# Substitutions in a minibinder against a CBS domain-containing protein

The target is a CBS domain-containing protein from Myxococcota.

Target sequence: MLVSDIMTRNVLTVSPDASVQDIAWGLRIRGVSGAPVKDGDGHLLGIVSRTDLNDPSRVGESAPESSQTTAGEAMTPALFAVRDTDTVLDAAKRMVETGTHRLVVVDADGKLVGIVTPMDVLRCYVTRGGSLE

Starting binder sequence: QPELSPEVLESMREVLAGFDNLSPDQPEEGKRAFLEAMRALIREADFRSKKLLRRFFRLVAEDLLEDFDDDFDPEFLAEEF

The two are predicted to dock like this:
């Protein structure tokens, strides 16, 4: 079972210059807990999550709707990527090792091709008879 | 070989199927009910699979819930396992 078999392909992304207020609203409207941050050239810079937006150390103690912080300032830098050709077991190990809620999936050229979440892995585990191998 | 009994796995499939049949919005209460049912089944799992599944389940809970919630605080979940 490969990451490409379970990943989500239609990925919402945000600009590093987007305000925390706009991101929080956008995540809520789309029903997602996070989004990759890409620059104007398409380079992946990081990922911003609902957890990041609620962390006072990243956005201050103000509510997100009043924060001046941008996605680039609040994000976790993009060090939590996997390849579309990695196994689901490899992705699960990476999530546990890094404590990461989402992994950005890239192809051989380093292009963003999807996102895989802990729920995607859990679903695979259960449907595969309690194994990811 | 699977680390979980066939009965536990079938119960997990039923809980997962129930989660998939929630309303399209999948309201917060439904997500919490799913997590509680799955946590109970994880507690029934054999000793060898329990530790890794607990750590991974914490990530599932944190990603699935809309807001930080004391009921699913990561420290609370860790103490349960």
């Amino acid at each position: 079972m490969l990451v490409s078999d379970i990943m989500t392909r239609n990925v919402l992304t945000v600009s590093p210059d987007a305000s925390v207020q706009d991101i929080a609203w956008g995540l809520r409207i789309r029903g997602v807990s996070g989004a990759p941050v890409k620059d104007g050239d398409g380079h992946l810079l990081g990922i911003v999550s609902r957890t990041d937006l609620n962390d006072p150390s990243r956005v201050g103690e103000s509510a997100p709707e009043s924060s001046q912080t941008t996605a680039g300032e609040a994000m976790t830098p993009a060090l939590f990527a996997v390849r579309d050709t990695d196994t689901v077991l490899d992705a699960a190990k990476r999530m546990v090792e890094t404590g990461t809620h989402r992994l950005v999936v890239v192809d051989a050229d380093g292009k963003l091709v999807g996102i895989v979440t802990p729920m995607d892995v859990l679903r695979c585990y259960v449907t595969r008879g309690g194994s990811l191998e | 070989q699977p680390e979980l009994s066939p009965e536990v796995l079938e119960s997990m499939r039923e809980v997962l199927a129930g989660f998939d049949n929630l309303s399209p919005d999948q309201p917060e209460e439904g997500k919490r009910a799913f997590l509680e049912a799955m946590r109970a089944l994880i507690r029934e799992a054999d000793f060898r699979s329990k530790k890794l599944l607990r750590r991974f389940f914490r990530l599932v809970a944190e990603d699935l819930l809309e807001d930080f919630d004391d009921d699913f605080d990561p420290e609370f979940l860790a103490e349960e396992f």

All structures and binding changes here are computational predictions, unconfirmed by measurement.

## Leucine in place of Pro2, glutamine in place of Leu16, tyrosine in place of Phe56, proline in place of Glu62

Problem: How does this binder mutant compare with the starting design, the first reference?

Solution: It is predicted to bind far more weakly, and no reliable pose emerges. In the reference, binder Leu16 touches target Arg123 and Val126, and binder Phe56 occupies a nonpolar patch around target Val96 and Pro118. Added polarity may suit neither site, and proline may disrupt helix 3.

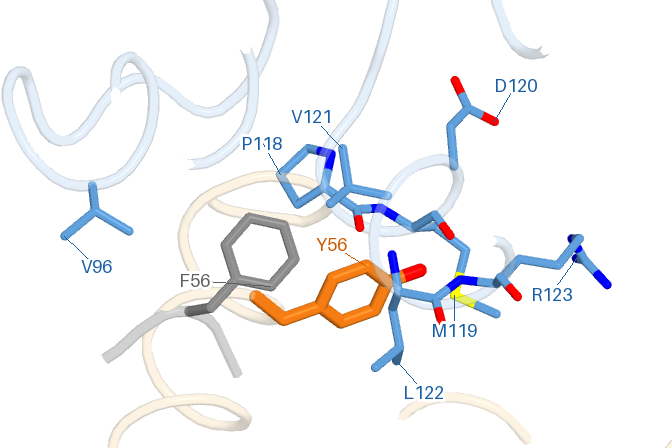
Tyrosine (new, orange) in place of Phe56 (old, gray), overlaid on the reference pose near target Val96, Pro118 and Leu122 (blue). In every panel, a dashed line is a polar contact in that particular model; the text follows the consensus of the predictions, so the two can differ.

## Valine in place of Leu16 and Leu41, leucine in place of Phe56, arginine in place of Glu79

Problem: What follows from three smaller nonpolar side chains and a charge reversal?

Solution: Predicted affinity increases, and this mutant becomes the reference. Binder Leu56 keeps the phenylalanine's partners except target Met95, while Val16 on binder helix 1 adds target Met119. Binder positions 41 and 79 make no lasting contact. The smaller side chains may fit better, though no substitution is tested alone.

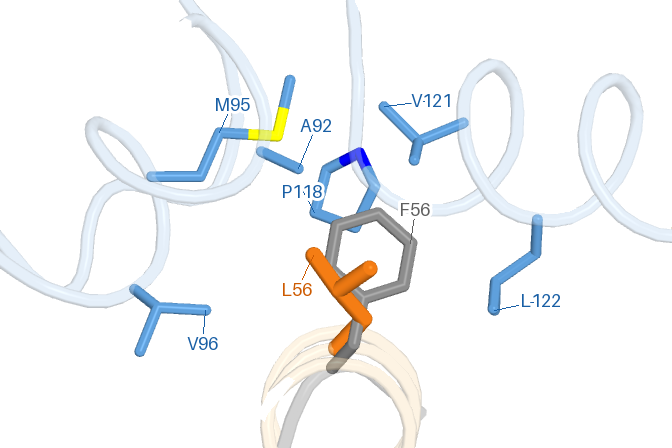
Leucine in place of Phe56, beside target Ala92, Val96, Pro118 and Leu122.

## Isoleucine in place of Leu53, tyrosine in place of Leu56

Problem: How does exchanging these helix 3 leucines affect binding?

Solution: The mutant comes out behind in the prediction. Binder position 53 loses target Tyr125. The new tyrosine hydrogen-bonds to the backbone of target Pro118 but gives up target Ala92 and Leu122, suggesting that the bond does not repay the lost packing.

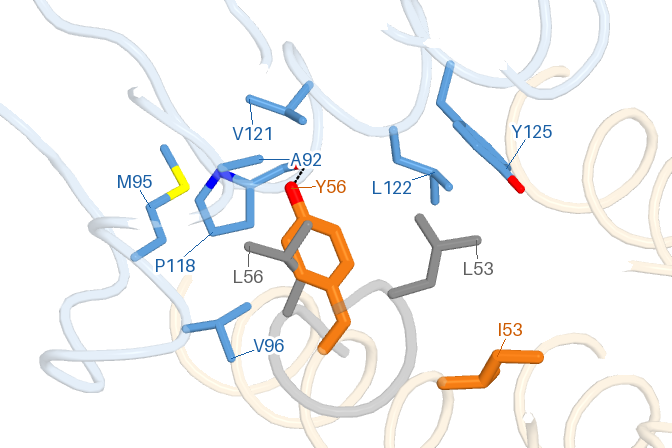
Tyrosine in place of Leu56 and isoleucine in place of Leu53, with target Pro118 and Tyr125.

## Leucine in place of Phe19, glutamine in place of Phe57, aspartate in place of Glu62, glutamate in place of Asp63

Problem: What happens when two rings go and two acids trade places?

Solution: Predicted affinity decreases, and the pose shifts. Binder Glu63 forms a salt bridge with target Arg102, and binder Leu19 adds target Arg123. However, binder Gln57 and Asp62 only graze their predecessors' partners, target Leu122 and His101 respectively, and the hydrogen bond to that histidine disappears.

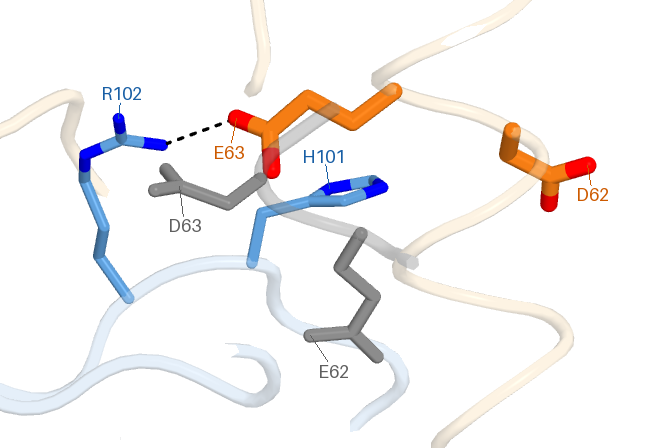
Glutamate in place of Asp63 and aspartate in place of Glu62 near target His101 and Arg102, with the reference overlaid on the new pose.

## Asparagine in place of Leu56 and Leu59

Problem: How do two small amides fare on helix 3?

Solution: By the model, this mutant is far less likely to bind, and its placement is uncertain. The leucines cover target Ala92, Met95, Val96 and Pro118 in the reference. Asparagine probably pays to shed water there while offering little nonpolar surface.

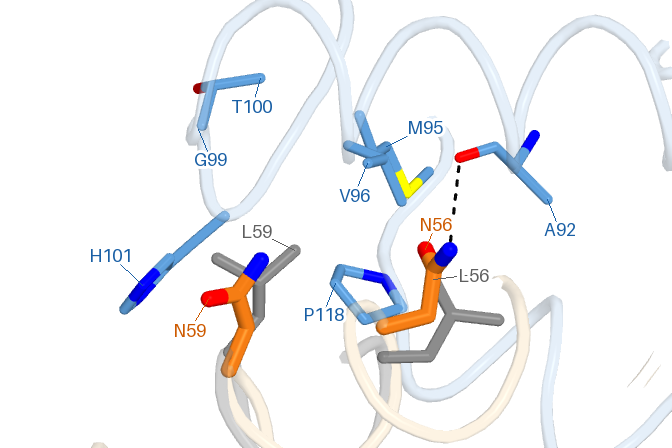
Asparagine in place of Leu56 and Leu59, with target Met95, Val96 and Pro118.

## Arginine in place of Pro24, histidine in place of Leu52

Problem: What does added polarity in a loop and helix 3 do?

Solution: The pair is predicted to diminish binding. Binder Leu52 rests against target Ala92, Lys93 and Val96, whereas histidine only brushes the valine. The binder loop also loses target Gly31, so either substitution could be responsible.

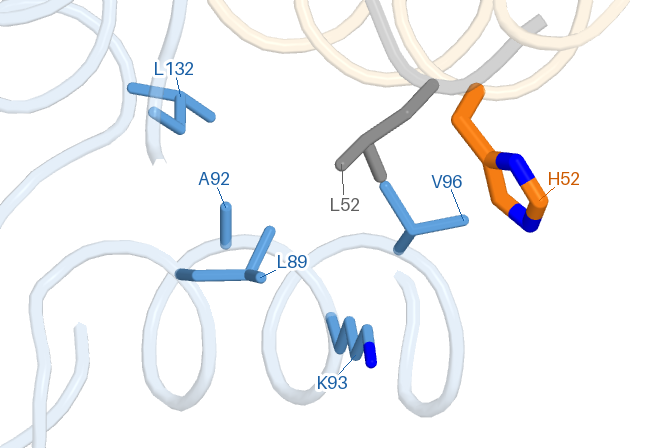
Histidine in place of Leu52, near target Ala92, Lys93 and Val96.

## Valine in place of Arg13, tyrosine in place of Leu52

Problem: How does a smaller residue on helix 1 combine with a larger one on helix 3?

Solution: Predicted affinity decreases sharply. Binder Val13 touches target Val126 but lacks arginine's hydrogen bond to its backbone. Binder Tyr52 loses target Ala92, and binder Leu56 leaves target Pro118 and Val121, perhaps displaced by the nearby ring.

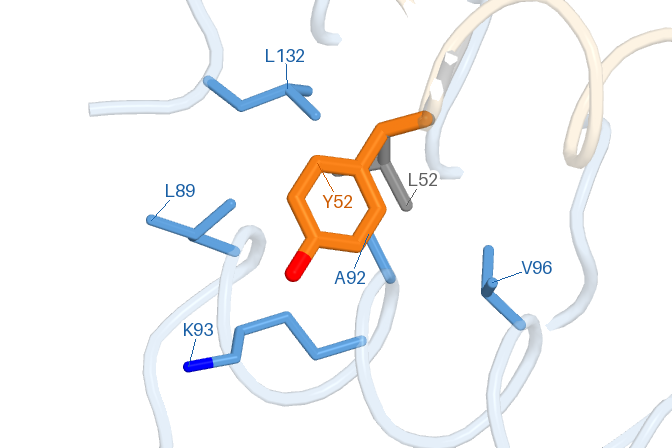
Tyrosine in place of Leu52, near target Ala92, Lys93 and Val96.

## Valine in place of Leu9, isoleucine in place of Val60

Problem: What comes of one carbon fewer on helix 1 and one more on helix 3?

Solution: The mutant is predicted to bind more tightly and becomes the reference. Binder Ile60 keeps target Pro118 and Met119 and also reaches Leu122, plausibly filling spare room. Binder Val9 retains target Gly129, and binder Leu4 gains a backbone hydrogen bond with target Gly130. The substitutions' effects cannot be separated.

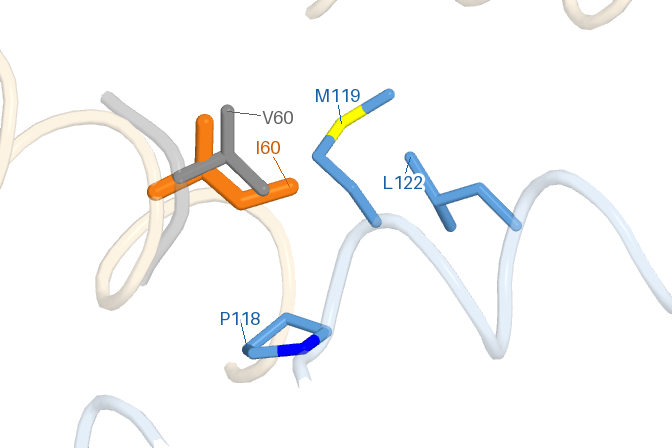
Isoleucine in place of Val60, beside target Pro118, Met119 and Leu122.

## Aspartate in place of Pro2, threonine in place of Glu3, histidine in place of Phe19, valine in place of Ala45

Problem: How do three loop substitutions and a different ring on helix 1 fare?

Solution: They come out far behind in the prediction. Binder His19 still meets target Met119, though a polar ring may suit methionine less. The altered loop positions have little or no target contact before or after, but binder Leu4 loses its hydrogen bond to target Gly130.

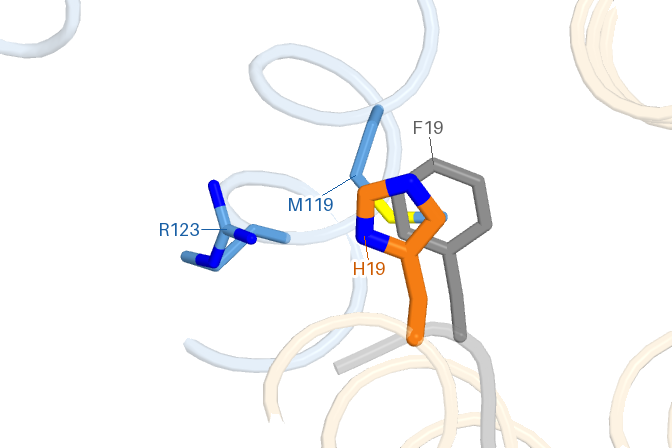
Histidine in place of Phe19, with target Met119 and Arg123.

## Threonine in place of Glu3, glycine in place of Arg55

Problem: What is the effect of removing these two charges?

Solution: The pair is predicted to boost binding, giving a new reference. Binder Thr3 settles against target Gly130, which glutamate only skims. Binder Gly55 largely gives up target Val96, while binder Leu52 gains target Lys93. Removing arginine may let helix 3 sit differently. Threonine also appears in the previous mutant, so it guarantees no gain.

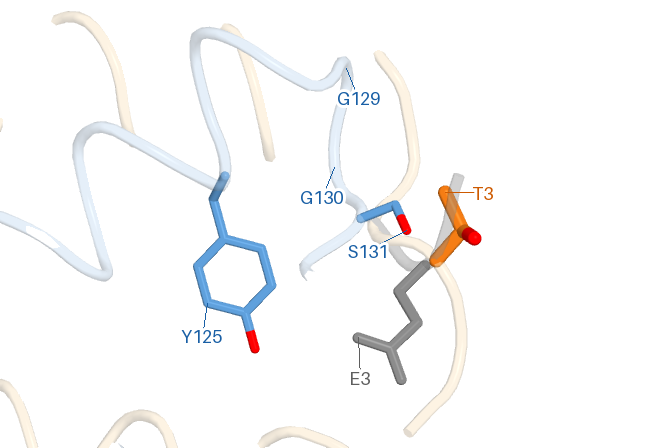
Threonine in place of Glu3, near target Gly129, Gly130 and Ser131.

## Valine in place of Phe57, glutamine in place of Leu59

Problem: How does helix 3 respond to a smaller side chain and an amide?

Solution: Much weaker binding is predicted. Binder position 57 loses target Leu122. Binder Gln59 hydrogen-bonds to the backbones of target Met95 and Thr100 but drops target Val96 and Gly99. Again, new hydrogen bonds seem a poor exchange for nonpolar packing.

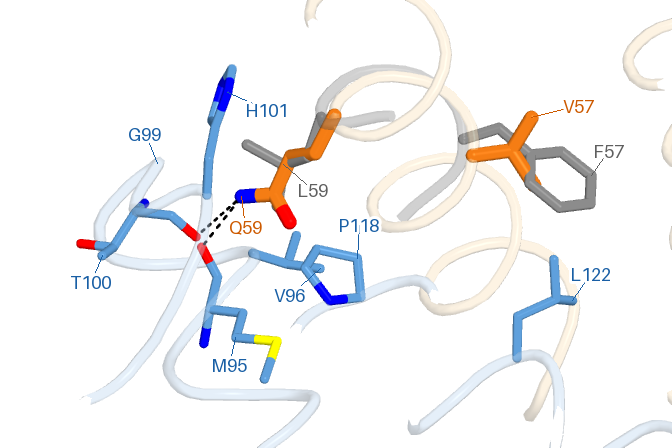
Glutamine in place of Leu59 and valine in place of Phe57, with target Met95, Thr100 and Leu122.

## Tyrosine in place of Phe19, phenylalanine in place of Ile60

Problem: What does extra bulk on helices 1 and 3 do?

Solution: This mutant is less likely to bind, by the model. Binder Tyr19 keeps target Met119, while binder Phe60 keeps target Met119 and Leu122 but loses Pro118. A flat ring may match this spot less well than isoleucine, though the added hydroxyl could also matter.

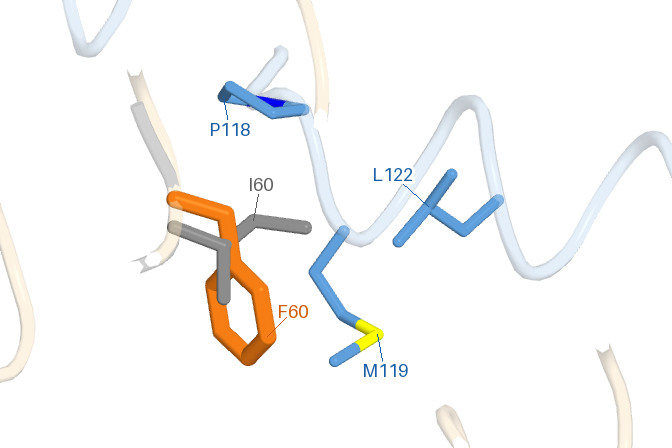
Phenylalanine in place of Ile60, beside target Pro118, Met119 and Leu122.

## Phenylalanine in place of Leu53, methionine in place of Leu59, glutamine in place of Glu62, alanine in place of Glu66

Problem: How does this reworked helix 3 compare with the reference?

Solution: Predicted affinity decreases. Binder Phe53 adds target Leu122, and binder Gln62 preserves the hydrogen bond to target His101. Two losses may outweigh this: binder Met59 misses target Thr100, and binder Ala66 cannot make glutamate's hydrogen bond to target Thr51.

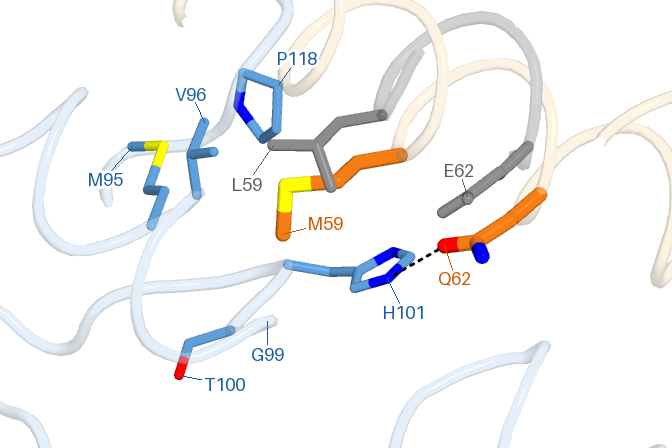
Methionine in place of Leu59 and glutamine in place of Glu62, near target Met95, Thr100 and His101.

## Isoleucine in place of Met12, glycine in place of Pro24

Problem: What follows from branching on helix 1 and a more flexible loop?

Solution: Predicted affinity is essentially unchanged, and the reference stays. Binder Ile12 meets target Leu122, Tyr125 and Val126, just as methionine does. Neither residue at binder position 24 holds a contact with the target.

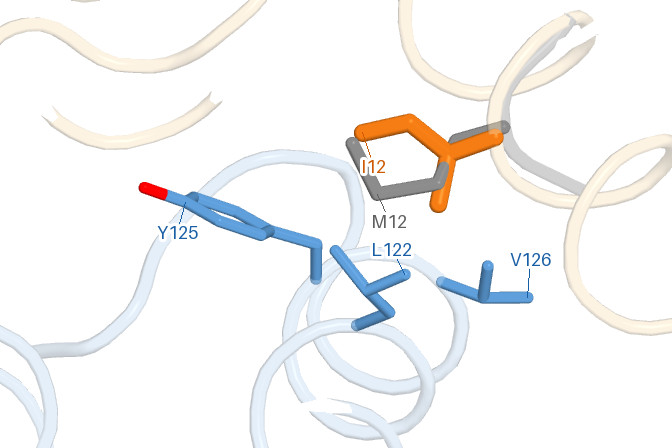
Isoleucine in place of Met12, beside target Leu122, Tyr125 and Val126.

## Lysine in place of Arg13, valine in place of Leu52

Problem: How do shorter side chains of similar chemistry fare?

Solution: The mutant falls far behind in the prediction. Binder Lys13 scarcely reaches target Val126, and binder Val52 only skims target Ala92 and Lys93, all firm contacts in the reference. Reach appears to matter as well as chemistry.

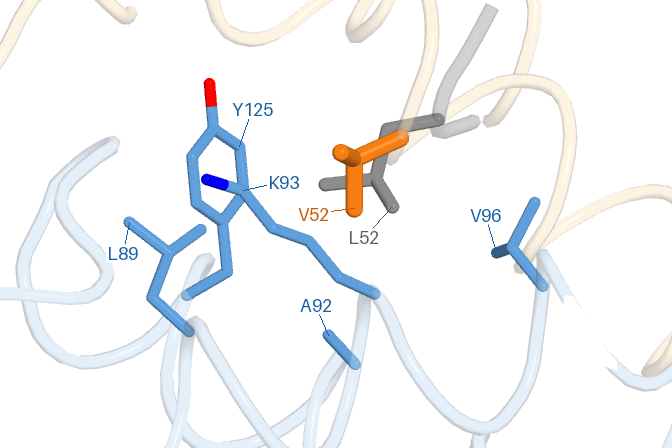
Valine in place of Leu52, near target Ala92, Lys93 and Val96.

## Histidine in place of Thr3, isoleucine in place of Leu56

Problem: What do a ring near the N-terminus and a moved branch on helix 3 change?

Solution: They are predicted to diminish binding. Binder Ile56 keeps leucine's partners, so its contacts offer no explanation. Binder His3 gains a backbone hydrogen bond with target Gly129 while binder Leu4 loses its own with target Gly130, a rearrangement that may be unfavorable.

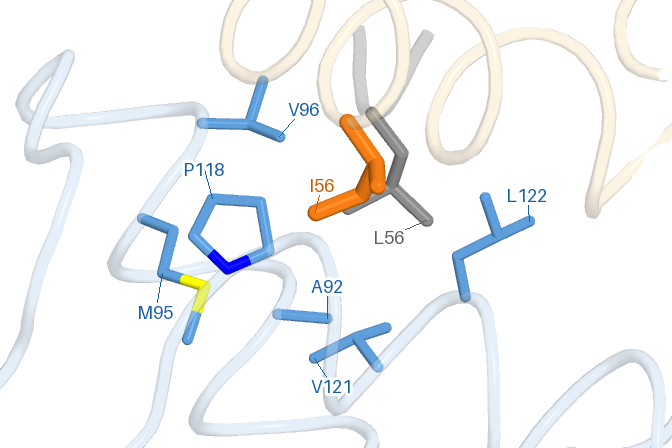
Isoleucine in place of Leu56, with target Ala92, Val96, Pro118 and Val121.

## The final design

The best design is the reference formed with threonine in place of Glu3 and glycine in place of Arg55. It also carries Val9, Val16, Val41, Leu56, Ile60 and Arg79, and is predicted to bind far more tightly than the start.

Final sequence: QPTLSPEVVESMREVVAGFDNLSPDQPEEGKRAFLEAMRAVIREADFRSKKLLRGLFRLIAEDLLEDFDDDFDPEFLAREF

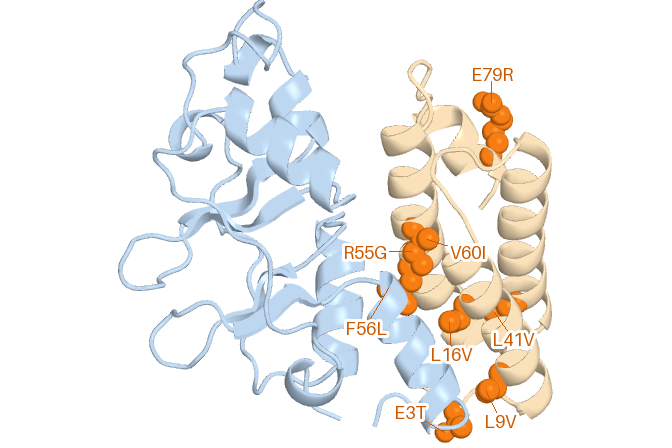
The final complex, with the target pale blue, the binder pale orange and side chains that differ from the start as orange spheres.

## What this target wants from a binder

Every mutant combines substitutions, so preferences at single positions are inferences.

The predictions favor an aliphatic face on binder helix 3, with leucines at 52, 56 and 59 and isoleucine at 60, covering the target around Ala92, Val96 and Pro118. Binder Leu53 and Phe57 extend this face to target Tyr125 and Leu122. On binder helix 1, they favor methionine or isoleucine at 12, arginine at 13, valine at 16 and phenylalanine at 19.

Polar contacts line the edge of the modelled interface. Binder Asp20, Asp63 and Asp67 pair with target Arg123, Arg102 and Arg50, respectively. Binder Glu62 and Glu66 hydrogen-bond to target His101 and Thr51, and the backbone of binder Leu4 bonds with that of target Gly130.

The predictions argue against polar side chains at binder positions 19, 52, 56 and 59, even when they add hydrogen bonds. They also disfavor rings at 52, 56 and 60, and shorter side chains at 13, 52 and 57.